Antibody Fv variants against a bacterial IS3/IS911 family transposase

A lysine projects from a helix of the target, a bacterial IS3/IS911 family transposase, into a cluster of acidic side chains on the light chain of the starting Fv. The structures and binding outcomes described here are all predictions, with no affinity measurements behind them.

Target sequence: MKRKWDARTKARIVLEGLMGGCVNEICRNHELRPGLYYKWRGHFLEHCHLIFEEQPRAPSQSDLAVENEKLKRLVGELTLELNKGGSLR

Starting Fv: VH: QVQLVQSGAEVKKPGASVKVSCKASGYDFDKYSINWVRQAPRQGLEWMGMIEPEDGLTRYAQKFKDRVTMTRDTSTSTVYMELSSLRSEDTAVYYCARLRLYNERSKEGDYWGQGTLVTVSS VL: DIVMTQTPLSLSVTPGQPASISCRSSESLLDEEGDQLLYWYLHKPGQPPQLLIYLASNRDSGVPDRFSGSGSGTDFTLKISRVEAEDVGVYYCMQSDHEAITFGGGTKVEIK

The two are predicted to dock like this:
């Protein structure tokens, strides 16, 4: 059965370890396995800087990847049209 | 563009120590852990441990806990793995790797160093 | 530590035929949020290990769709729908649910 933790609770648990707490004891006290703790910790360390960003965000990397795939498809279509119109090879 | 480049092959005698380096480039070094995995001849892959460059936190496999030390130098974006009291059974190719363990970030995937052969012979 | 047991130890496959590799963990790899912390790697001679499948069933970027992962809890399977010559190597399952990451013993895949 899935368990739910709110974001504040996850952050507090991660911070217990970052501040020097023993991860095994933290996991025991909160009834979670180390894998989940390190999953949250990795996510926290990777993204924690975002709370200090004050400017509008640039498009996410997934947004850029989607646009990149659209552009690649368009280039492929244009390349096929050029090959139909004559031998480009 | 993510790249992990390891130091060159080493030949050691039993009882010595070896220190393998792993230089990271192409990403924010502080945000991702570096894992060390080895493979001895005709053996499987074996995880040795990991280090978080942000704070220097390490986790070691029990087998290596008393002999392995992992450190980092944030100024050079380099991680080090030192294995002491070498035995012939430590002859292996040693890899550093940034592992994709959780479904995070749009620039996904594993990144592995090229491997470092450490030969321990008497 | 979680023990990861792979079967078979080796597999000899006619090109174009399917292959199936089993991995069993000594404890459930289902985390408390519902993720299966199980991974599949291919180690080809002379190359670093290559991630194929993460979180039990997701293909890593650039991995051909002939590779698929399935299973839950303690029993997991990697399937190759049509084995090609480039698929030769040793396949490993790996778990990240505990303090120590552990690999299975490996399954060698060869072409007949």
């Amino acid at each position: 059965m899935k368990r739910k933790w709110d974001a504040r609770t996850k952050a507090r648990i991660v911070l217990e370890g970052l501040m020097g707490g023993c991860v095994n004891e933290i996991c025991r006290n909160h009834e979670l396995r180390p894998g989940l703790y390190y999953k949250w910790r990795g996510h926290f360390l990777e993204h924690c800087h975002l709370i200090f960003e004050e400017q509008p965000r640039a498009p996410s990397q997934s947004d850029l990847a989607v646009e990149n795939e659209k552009l690649k498809r368009l280039v492929g279509e244009l390349t096929l049209e050029l090959n139909k119109g004559g031998s480009l090879r | 563009q993510v790249q992990l480049v390891q130091s060159g092959a080493e030949v050691k005698k039993p009882g010595a120590s070896v220190k393998v380096s792993c230089k990271a480039s192409g990403y924010d070094f502080d945000k991702y852990s570096i894992n060390w995995v080895r493979q001895a001849p005709r053996q499987g892959l074996e995880w040795m441990g990991m280090i978080e460059p942000e704070d220097g936190l390490t986790r070691y496999a029990q087998k290596f806990k008393d002999r392995v030390t992992m450190t980092r130098d944030t100024s050079t974006s380099t991680v080090y793995m030192e294995l002491s009291s070498l035995r012939s059974e430590d002859t292996a190719v040693y890899y550093c790797a940034r592992l994709r363990l959780y479904n995070e970030r749009s620039k996904e995937g594993d990144y592995w160093g090229q491997g470092t052969l450490v030969t321990v012979s008497s | 530590d979680i023990v990861m047991t792979q079967t078979p130890l080796s597999l000899s496959v006619t090109p174009g035929q399917p292959a199936s590799i089993s991995c069993r963990s000594s404890e459930s790899l289902l985390d408390e949020e519902g993720d299966q912390l199980l991974y599949w790697y291919l180690h080809k001679p002379g190359q670093p290990p290559q991630l194929l499948i993460y979180l039990a069933s997701n293909r890593d970027s650039g991995v051909p769709d002939r590779f698929s992962g399935s299973g839950s809890g303690t029993d997991f399977t990697l399937k190759i729908s049509r084995v090609e010559a480039e698929d030769v190597g040793v396949y490993y399952c790996m778990q990240s649910d505990h303090e120590a990451i552990t690999f299975g013993g490996g399954t060698k895949v060869e072409i007949k």

Binder residues carry H: or L: for the heavy or light chain and are numbered sequentially along each chain, not by an antibody scheme. Unprefixed residues, such as that lysine, K39, belong to the target. Each round is compared with the parent, the best design up to that point.

Round 1 makes H:R105S in CDR-H3, where the arginine only grazes target E46. The substitution is expected to reduce affinity and is dropped. The variant cannot be placed on the target with confidence, so its contacts are unknown. The arginine may help offset the negative charges of E46 and neighboring H:E104, though so marginal a contact explains little.

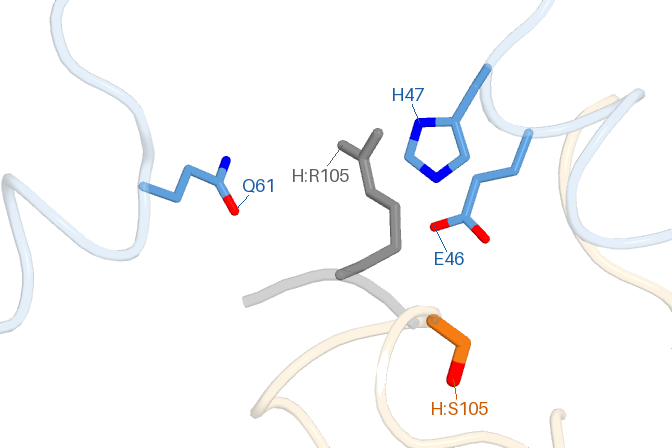
H:R105S overlaid on the parent's pose near target E46 and H47, with the old side chain gray, the new one orange and target residues blue. Here and below, any dashes link polar atoms that lie close in one sampled model; the text follows the consensus of the predictions, so the two can differ.

Round 2 tests L:E33S in CDR-L1. This glutamate forms salt bridges with target K10 and K39, hydrogen-bonds to W40, and lies against W5, L36 and W40. The variant scores below the parent. No reliable binding geometry emerges, probably because serine lacks both the charge to pair with the lysines and the length to cover the hydrophobic residues beside them.

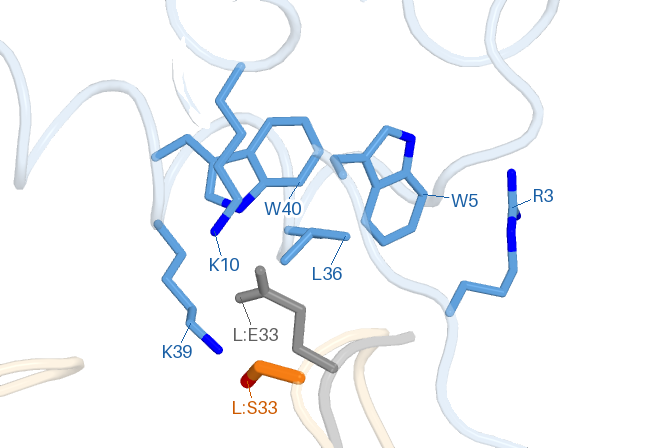
L:E33S overlaid on the parent's pose, with target W5, K10, L36, K39 and W40.

Round 3 introduces L:H98D in CDR-L3, at a histidine that lightly brushes target R33 and G35. The change is computed to be favorable, and the variant becomes the parent. The aspartate itself only skirts R33, P34 and G35. Elsewhere, L:E27 gains a salt bridge to R33, while the L:L30 backbone loses its hydrogen bond to R33 and H:Y102 leaves Y38. The benefit seems indirect: extra negative charge may suit the surroundings of the target arginine even without a direct ion pair.

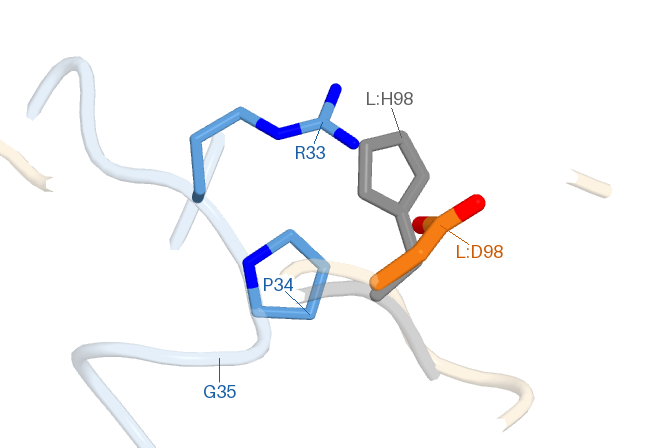
L:H98D beside target R33, P34 and G35.

Round 4 combines H:R59W + H:Y102W. In the parent, the CDR-H2 arginine rests against target Y38, and the CDR-H3 tyrosine against K39 and G42. The calculation strongly disfavors the pair, and the modelled complex is too uncertain to read. The bulky indole rings may crowd the target helix, but the loss cannot be assigned to either substitution alone.

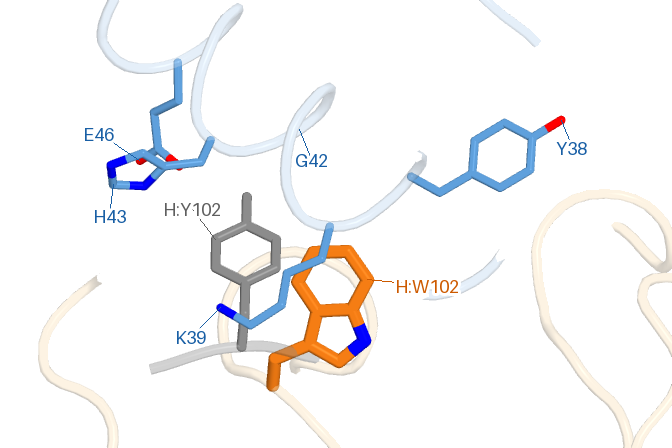
H:Y102W with target Y38, K39, G42, H43 and E46.

Round 5 makes L:D97V in CDR-L3. The aspartate lies against target R33 and forms a salt bridge with it, while its backbone hydrogen-bonds to the backbone of G35. The variant scores about level with the parent and is not adopted. Valine gives up the salt bridge but preserves the packing and the backbone bond. The L:S28 backbone also picks up a hydrogen bond to R33, and L:E99 meets P34, which may compensate for the missing charge.

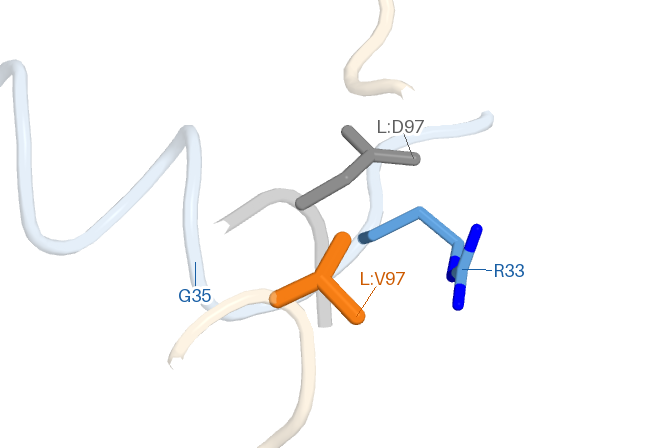
L:D97V next to target R33 and G35.

Round 6 shortens a CDR-L3 side chain with L:E99D. The glutamate touches target Y38 and hydrogen-bonds to it. This variant is expected to be a much weaker binder, and it has no dependable bound structure. Since the charge is unchanged, the likely issue is reach or local loop geometry, both of which can depend on a single methylene.

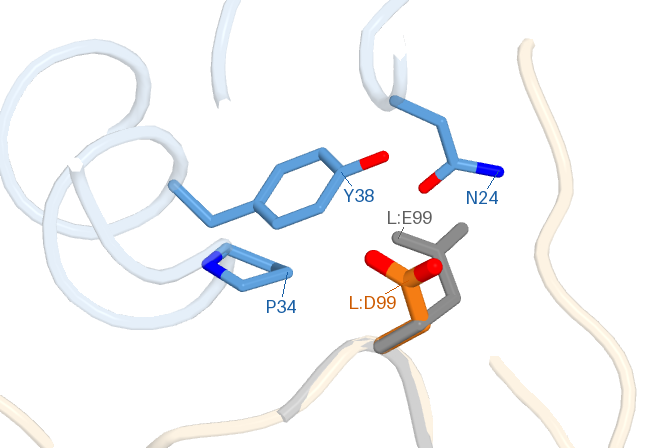
L:E99D overlaid on the parent's pose, near target N24, P34 and Y38.

Round 7 pairs L:D31R + L:L37H in CDR-L1. The aspartate forms a salt bridge with target K39 and contacts L36, while the leucine covers target G35. The variant scores far below the parent, with no trustworthy placement on the target. Arginine would put a positive charge beside K39, and histidine would bring a polar ring into a close nonpolar contact. Either or both could be responsible.

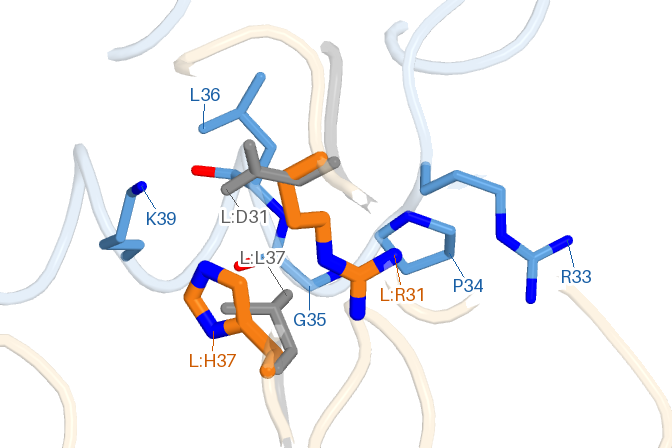
L:D31R + L:L37H overlaid on the parent's pose, with target G35, L36 and K39.

Round 8 exchanges one basic residue for another with H:R59K, where the arginine lies against target Y38. The substitution is expected to reduce affinity sharply. The lysine's contacts cannot be established, but positive charge alone is evidently insufficient. The flat guanidinium group, at the end of a long flexible chain, may fit the tyrosine ring in a way that lysine cannot.

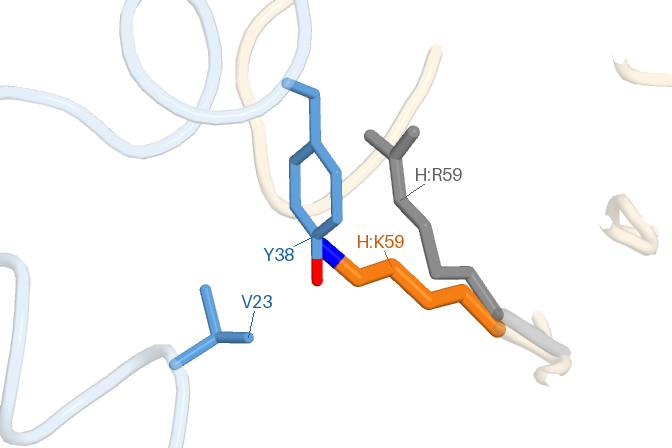
H:R59K overlaid on the parent's pose, beside target V23 and Y38.

Round 9 places L:D35P in CDR-L1, replacing another aspartate that pairs with target K39. It is computed to be highly unfavorable and yields no convincing complex. Proline removes the carboxylate, eliminates the backbone NH and restricts the backbone angles, so both the lost salt bridge and a distorted loop are plausible causes.

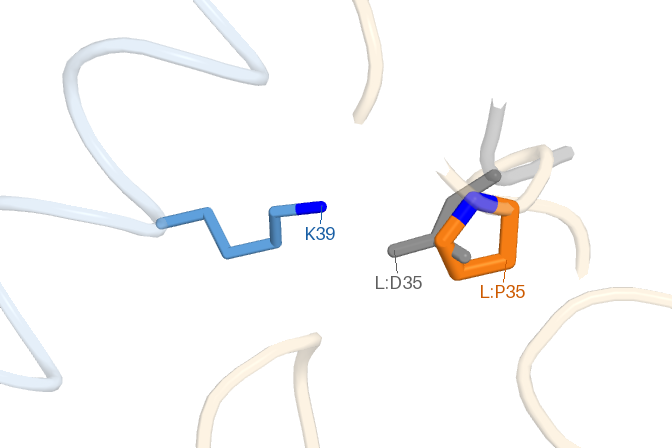
L:D35P overlaid on the parent's pose, with target K39.

Round 10 tests H:Y102R, at the CDR-H3 tyrosine that sits against target K39 and G42. The variant is strongly disfavored by the calculation, and its orientation on the target is uncertain. An aromatic ring can lie over the flat patch that a glycine leaves on a helix. Arginine probably fills that space poorly while bringing like charge toward K39.

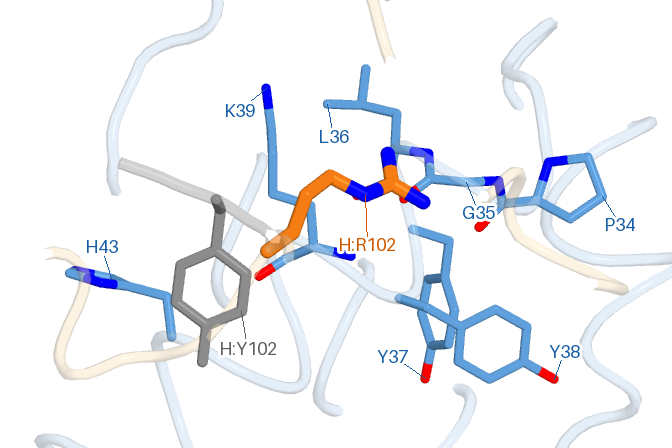
H:Y102R overlaid on the parent's pose, near target G35, Y38, K39 and H43.

Round 11 reverses a charge with L:E99R, at the glutamate that hydrogen-bonds to target Y38 and rests against it. A much weaker binder is expected, and no contacts can be assigned reliably. Arginine is longer and would add positive charge in the neighborhood of R33. Taken with L:E99D, this suggests that the position prefers glutamate's particular size, perhaps along with its charge.

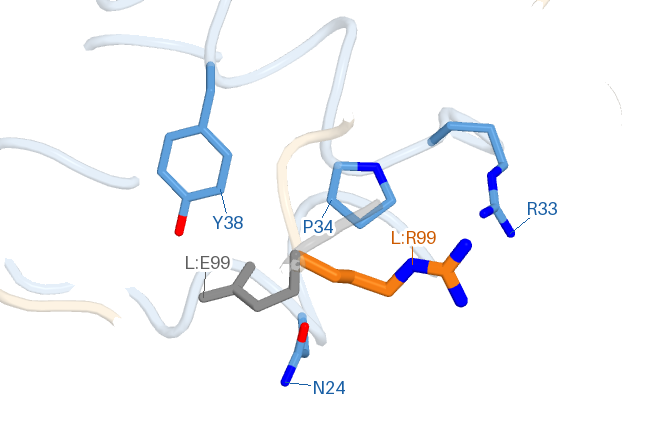
L:E99R overlaid on the parent's pose, with target N24, R33, P34 and Y38.

Round 12 makes H:Y102E, putting an acid in place of the ring that contacts target K39 and G42. It scores far below the parent and gives no well-defined complex. Any attraction to K39 apparently fails to make up for the missing tyrosine. With both charges disfavored here, the likelier requirement is a neutral ring that packs well.

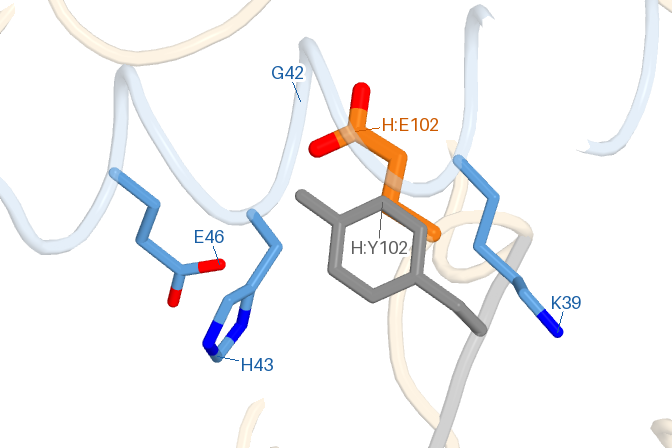
H:Y102E overlaid on the parent's pose, among target K39, G42, H43 and E46.

Round 13 introduces L:G34I in CDR-L1, where the glycine makes only glancing contact with target K2. The substitution is computed to be very unfavorable, and the binding geometry is unresolved. The parent's contacts do not explain this. Glycine may permit a turn that aims L:E33 and L:D35 at the target, a shape that a β-branched residue would resist.

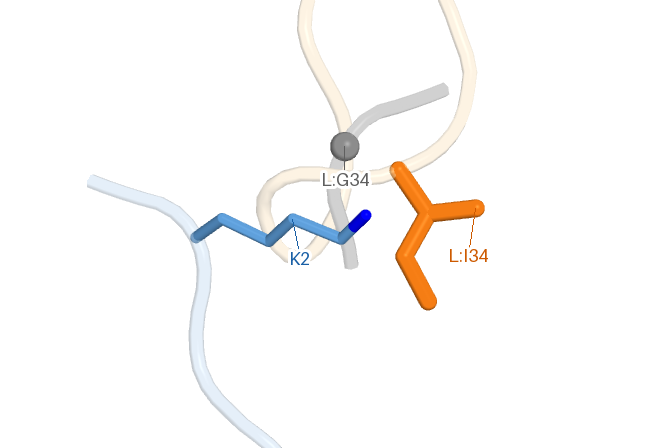
L:G34I overlaid on the parent's pose, near target K2.

Round 14 changes both chains with H:E52G + L:E32Q. H:E52, in CDR-H2, lies against target R41 in a salt bridge. L:E32, in CDR-L1, contacts target L32, R33 and L36, hydrogen-bonds to the R33 backbone, and pairs its own backbone with that of R3. The calculation heavily disfavors the combination, leaving no credible bound model. Removing carboxylates from separate parts of a basic surface may weaken both, though this round cannot separate their effects.

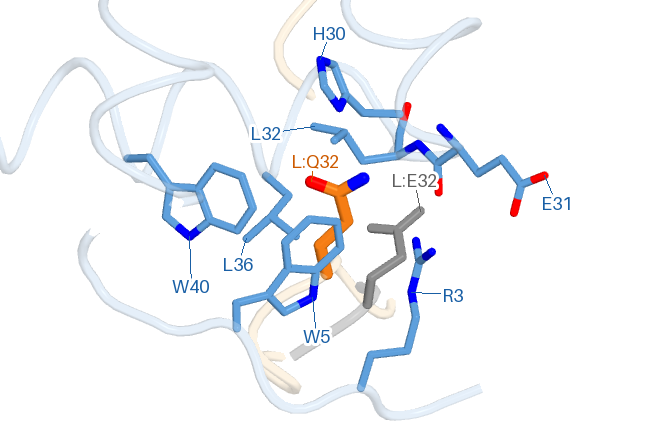
L:E32Q with target R3, W5, E31, L32 and L36.

Round 15 makes L:D31G, removing the side chain that touches target L36 and pairs with K39. A large reduction in affinity is expected, and the variant cannot be positioned reliably. Glycine adds neither bulk nor opposing charge, so the aspartate itself appears to matter, through its salt bridge or its support of the loop. That reading also fits round 7.

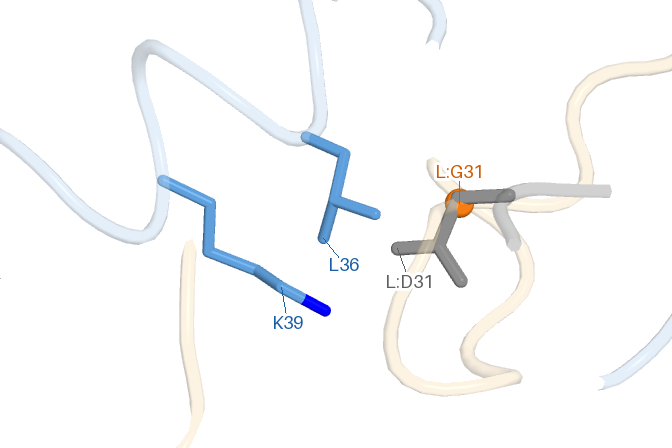
L:D31G overlaid on the parent's pose, beside target L36 and K39.

Round 16 takes L:E32Q alone, at the glutamate that nestles among target L32, R33 and L36 and bonds to the backbones of R3 and R33. The variant scores below the parent. Glutamine hydrogen-bonds to the backbones of E31 and R33 but loses the packing and the R3 bond. L:D97 also loses its bond to G35, and L:E99 separates from Y38, suggesting that the amide shifts how the light chain sits. The larger drop in round 14 implies an additional cost from H:E52G.

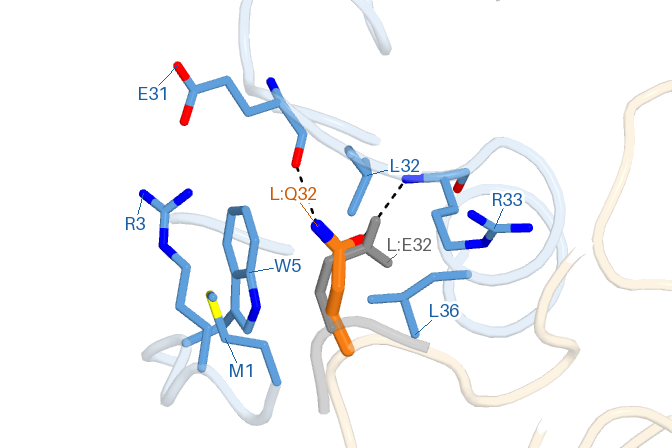
L:E32Q among target R3, E31, L32, R33 and L36.

Round 17 joins H:E54L + L:D97V. The CDR-H2 glutamate scarcely reaches target L45, while the CDR-L3 aspartate pairs with R33 and shares a backbone hydrogen bond with G35. The combination is expected to enhance affinity, and both substitutions enter the parent. Leucine now packs against target L45, and valine retains the R33 packing and G35 bond without the salt bridge. H:K31 gains contact with target L45, H:L57 with Y38, and the L:S28 backbone with R33.

Because L:D97V alone makes little difference, the gain probably comes from matching leucine to a hydrophobic patch, although the substitutions may cooperate. L:E99 loses its Y38 contacts here, so those contacts alone are unlikely to explain rounds 6 and 11.

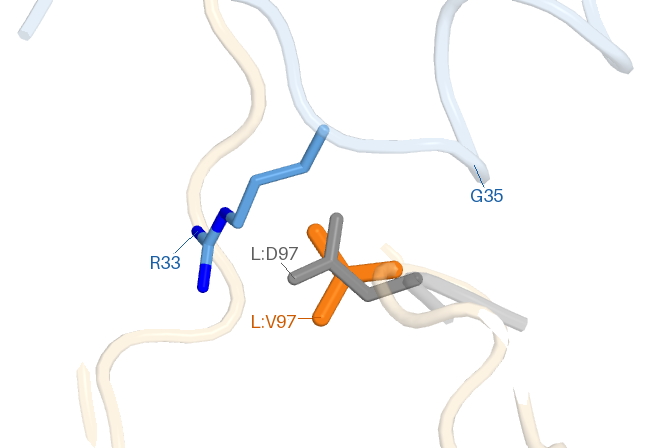
L:D97V with target R33 and G35.

Round 18 makes H:E104P in CDR-H3. In the parent, this glutamate sits close to the like charge of target E46. The substitution is favored by the calculation and is kept. Proline rests against K39, and H:N103 settles onto G42. Meanwhile H:Y102 leaves K39, H:R105 comes near that lysine's positive charge, and the L:L30 backbone loses a hydrogen bond to R33. Relief of acid-acid repulsion, perhaps with a stiffer loop, seems to outweigh these costs.

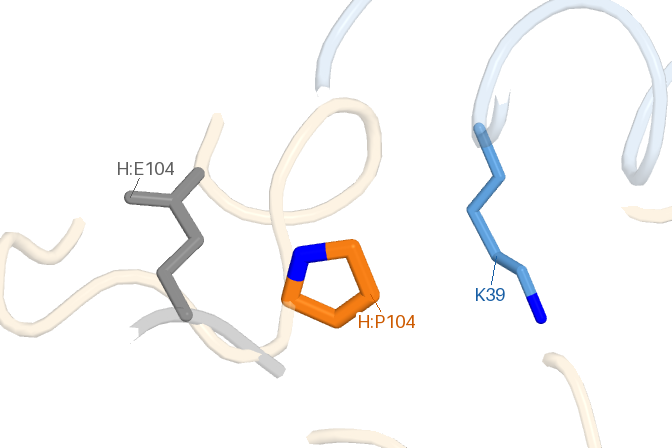
H:E104P beside target K39, with the earlier binder overlaid on the new pose.

The best design of the series carries H:E54L + H:E104P + L:D97V + L:H98D. It scores far above the starting Fv, and its interface is predicted with confidence.

Final Fv: VH: QVQLVQSGAEVKKPGASVKVSCKASGYDFDKYSINWVRQAPRQGLEWMGMIEPLDGLTRYAQKFKDRVTMTRDTSTSTVYMELSSLRSEDTAVYYCARLRLYNPRSKEGDYWGQGTLVTVSS VL: DIVMTQTPLSLSVTPGQPASISCRSSESLLDEEGDQLLYWYLHKPGQPPQLLIYLASNRDSGVPDRFSGSGSGTDFTLKISRVEAEDVGVYYCMQSVDEAITFGGGTKVEIK

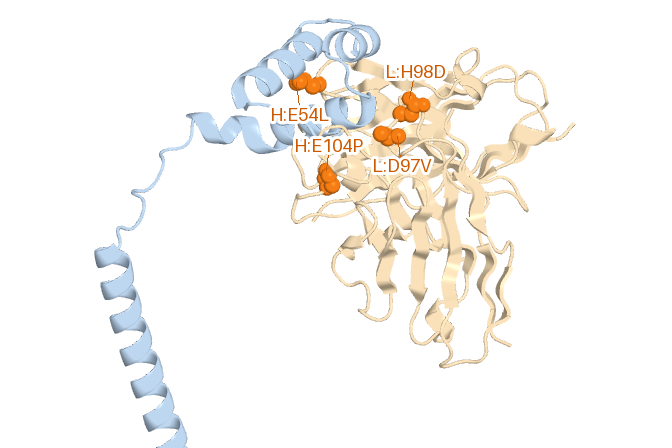
The whole final complex, with the target pale blue, the binder pale orange and the side chains that differ from the start shown as orange spheres.

Against this target, the predictions favor an acidic light chain facing the basic residues. L:D31 and L:D35 pair with K39, L:E33 reaches K10 and W40, and L:E32 fits along the target backbone at R3 and R33, with glycine retained at L:34. Around R33, the favored arrangement has L:E27 in a salt bridge and aspartate at L:98. Position L:97 accepts aspartate or valine, both of which keep the backbone bond to G35, while L:99 prefers glutamate to aspartate or arginine.

On the heavy chain, the predictions favor H:R59 and H:Y102 against Y38, the acids H:E52 and H:D55 at R41, and a hydrophobic leucine at H:54 over target L45. Near E46, which accepts hydrogen bonds from H:Y32 and H:S106, proline is preferred to glutamate at H:104, and arginine to serine at H:105. The calculations argue against stripping or reversing the CDR-L1 charges, constraining that loop's turn, or charging H:102. They also caution against swaps that look conservative, such as arginine to lysine at H:59, glutamate to glutamine at L:32, or glutamate to aspartate at L:99.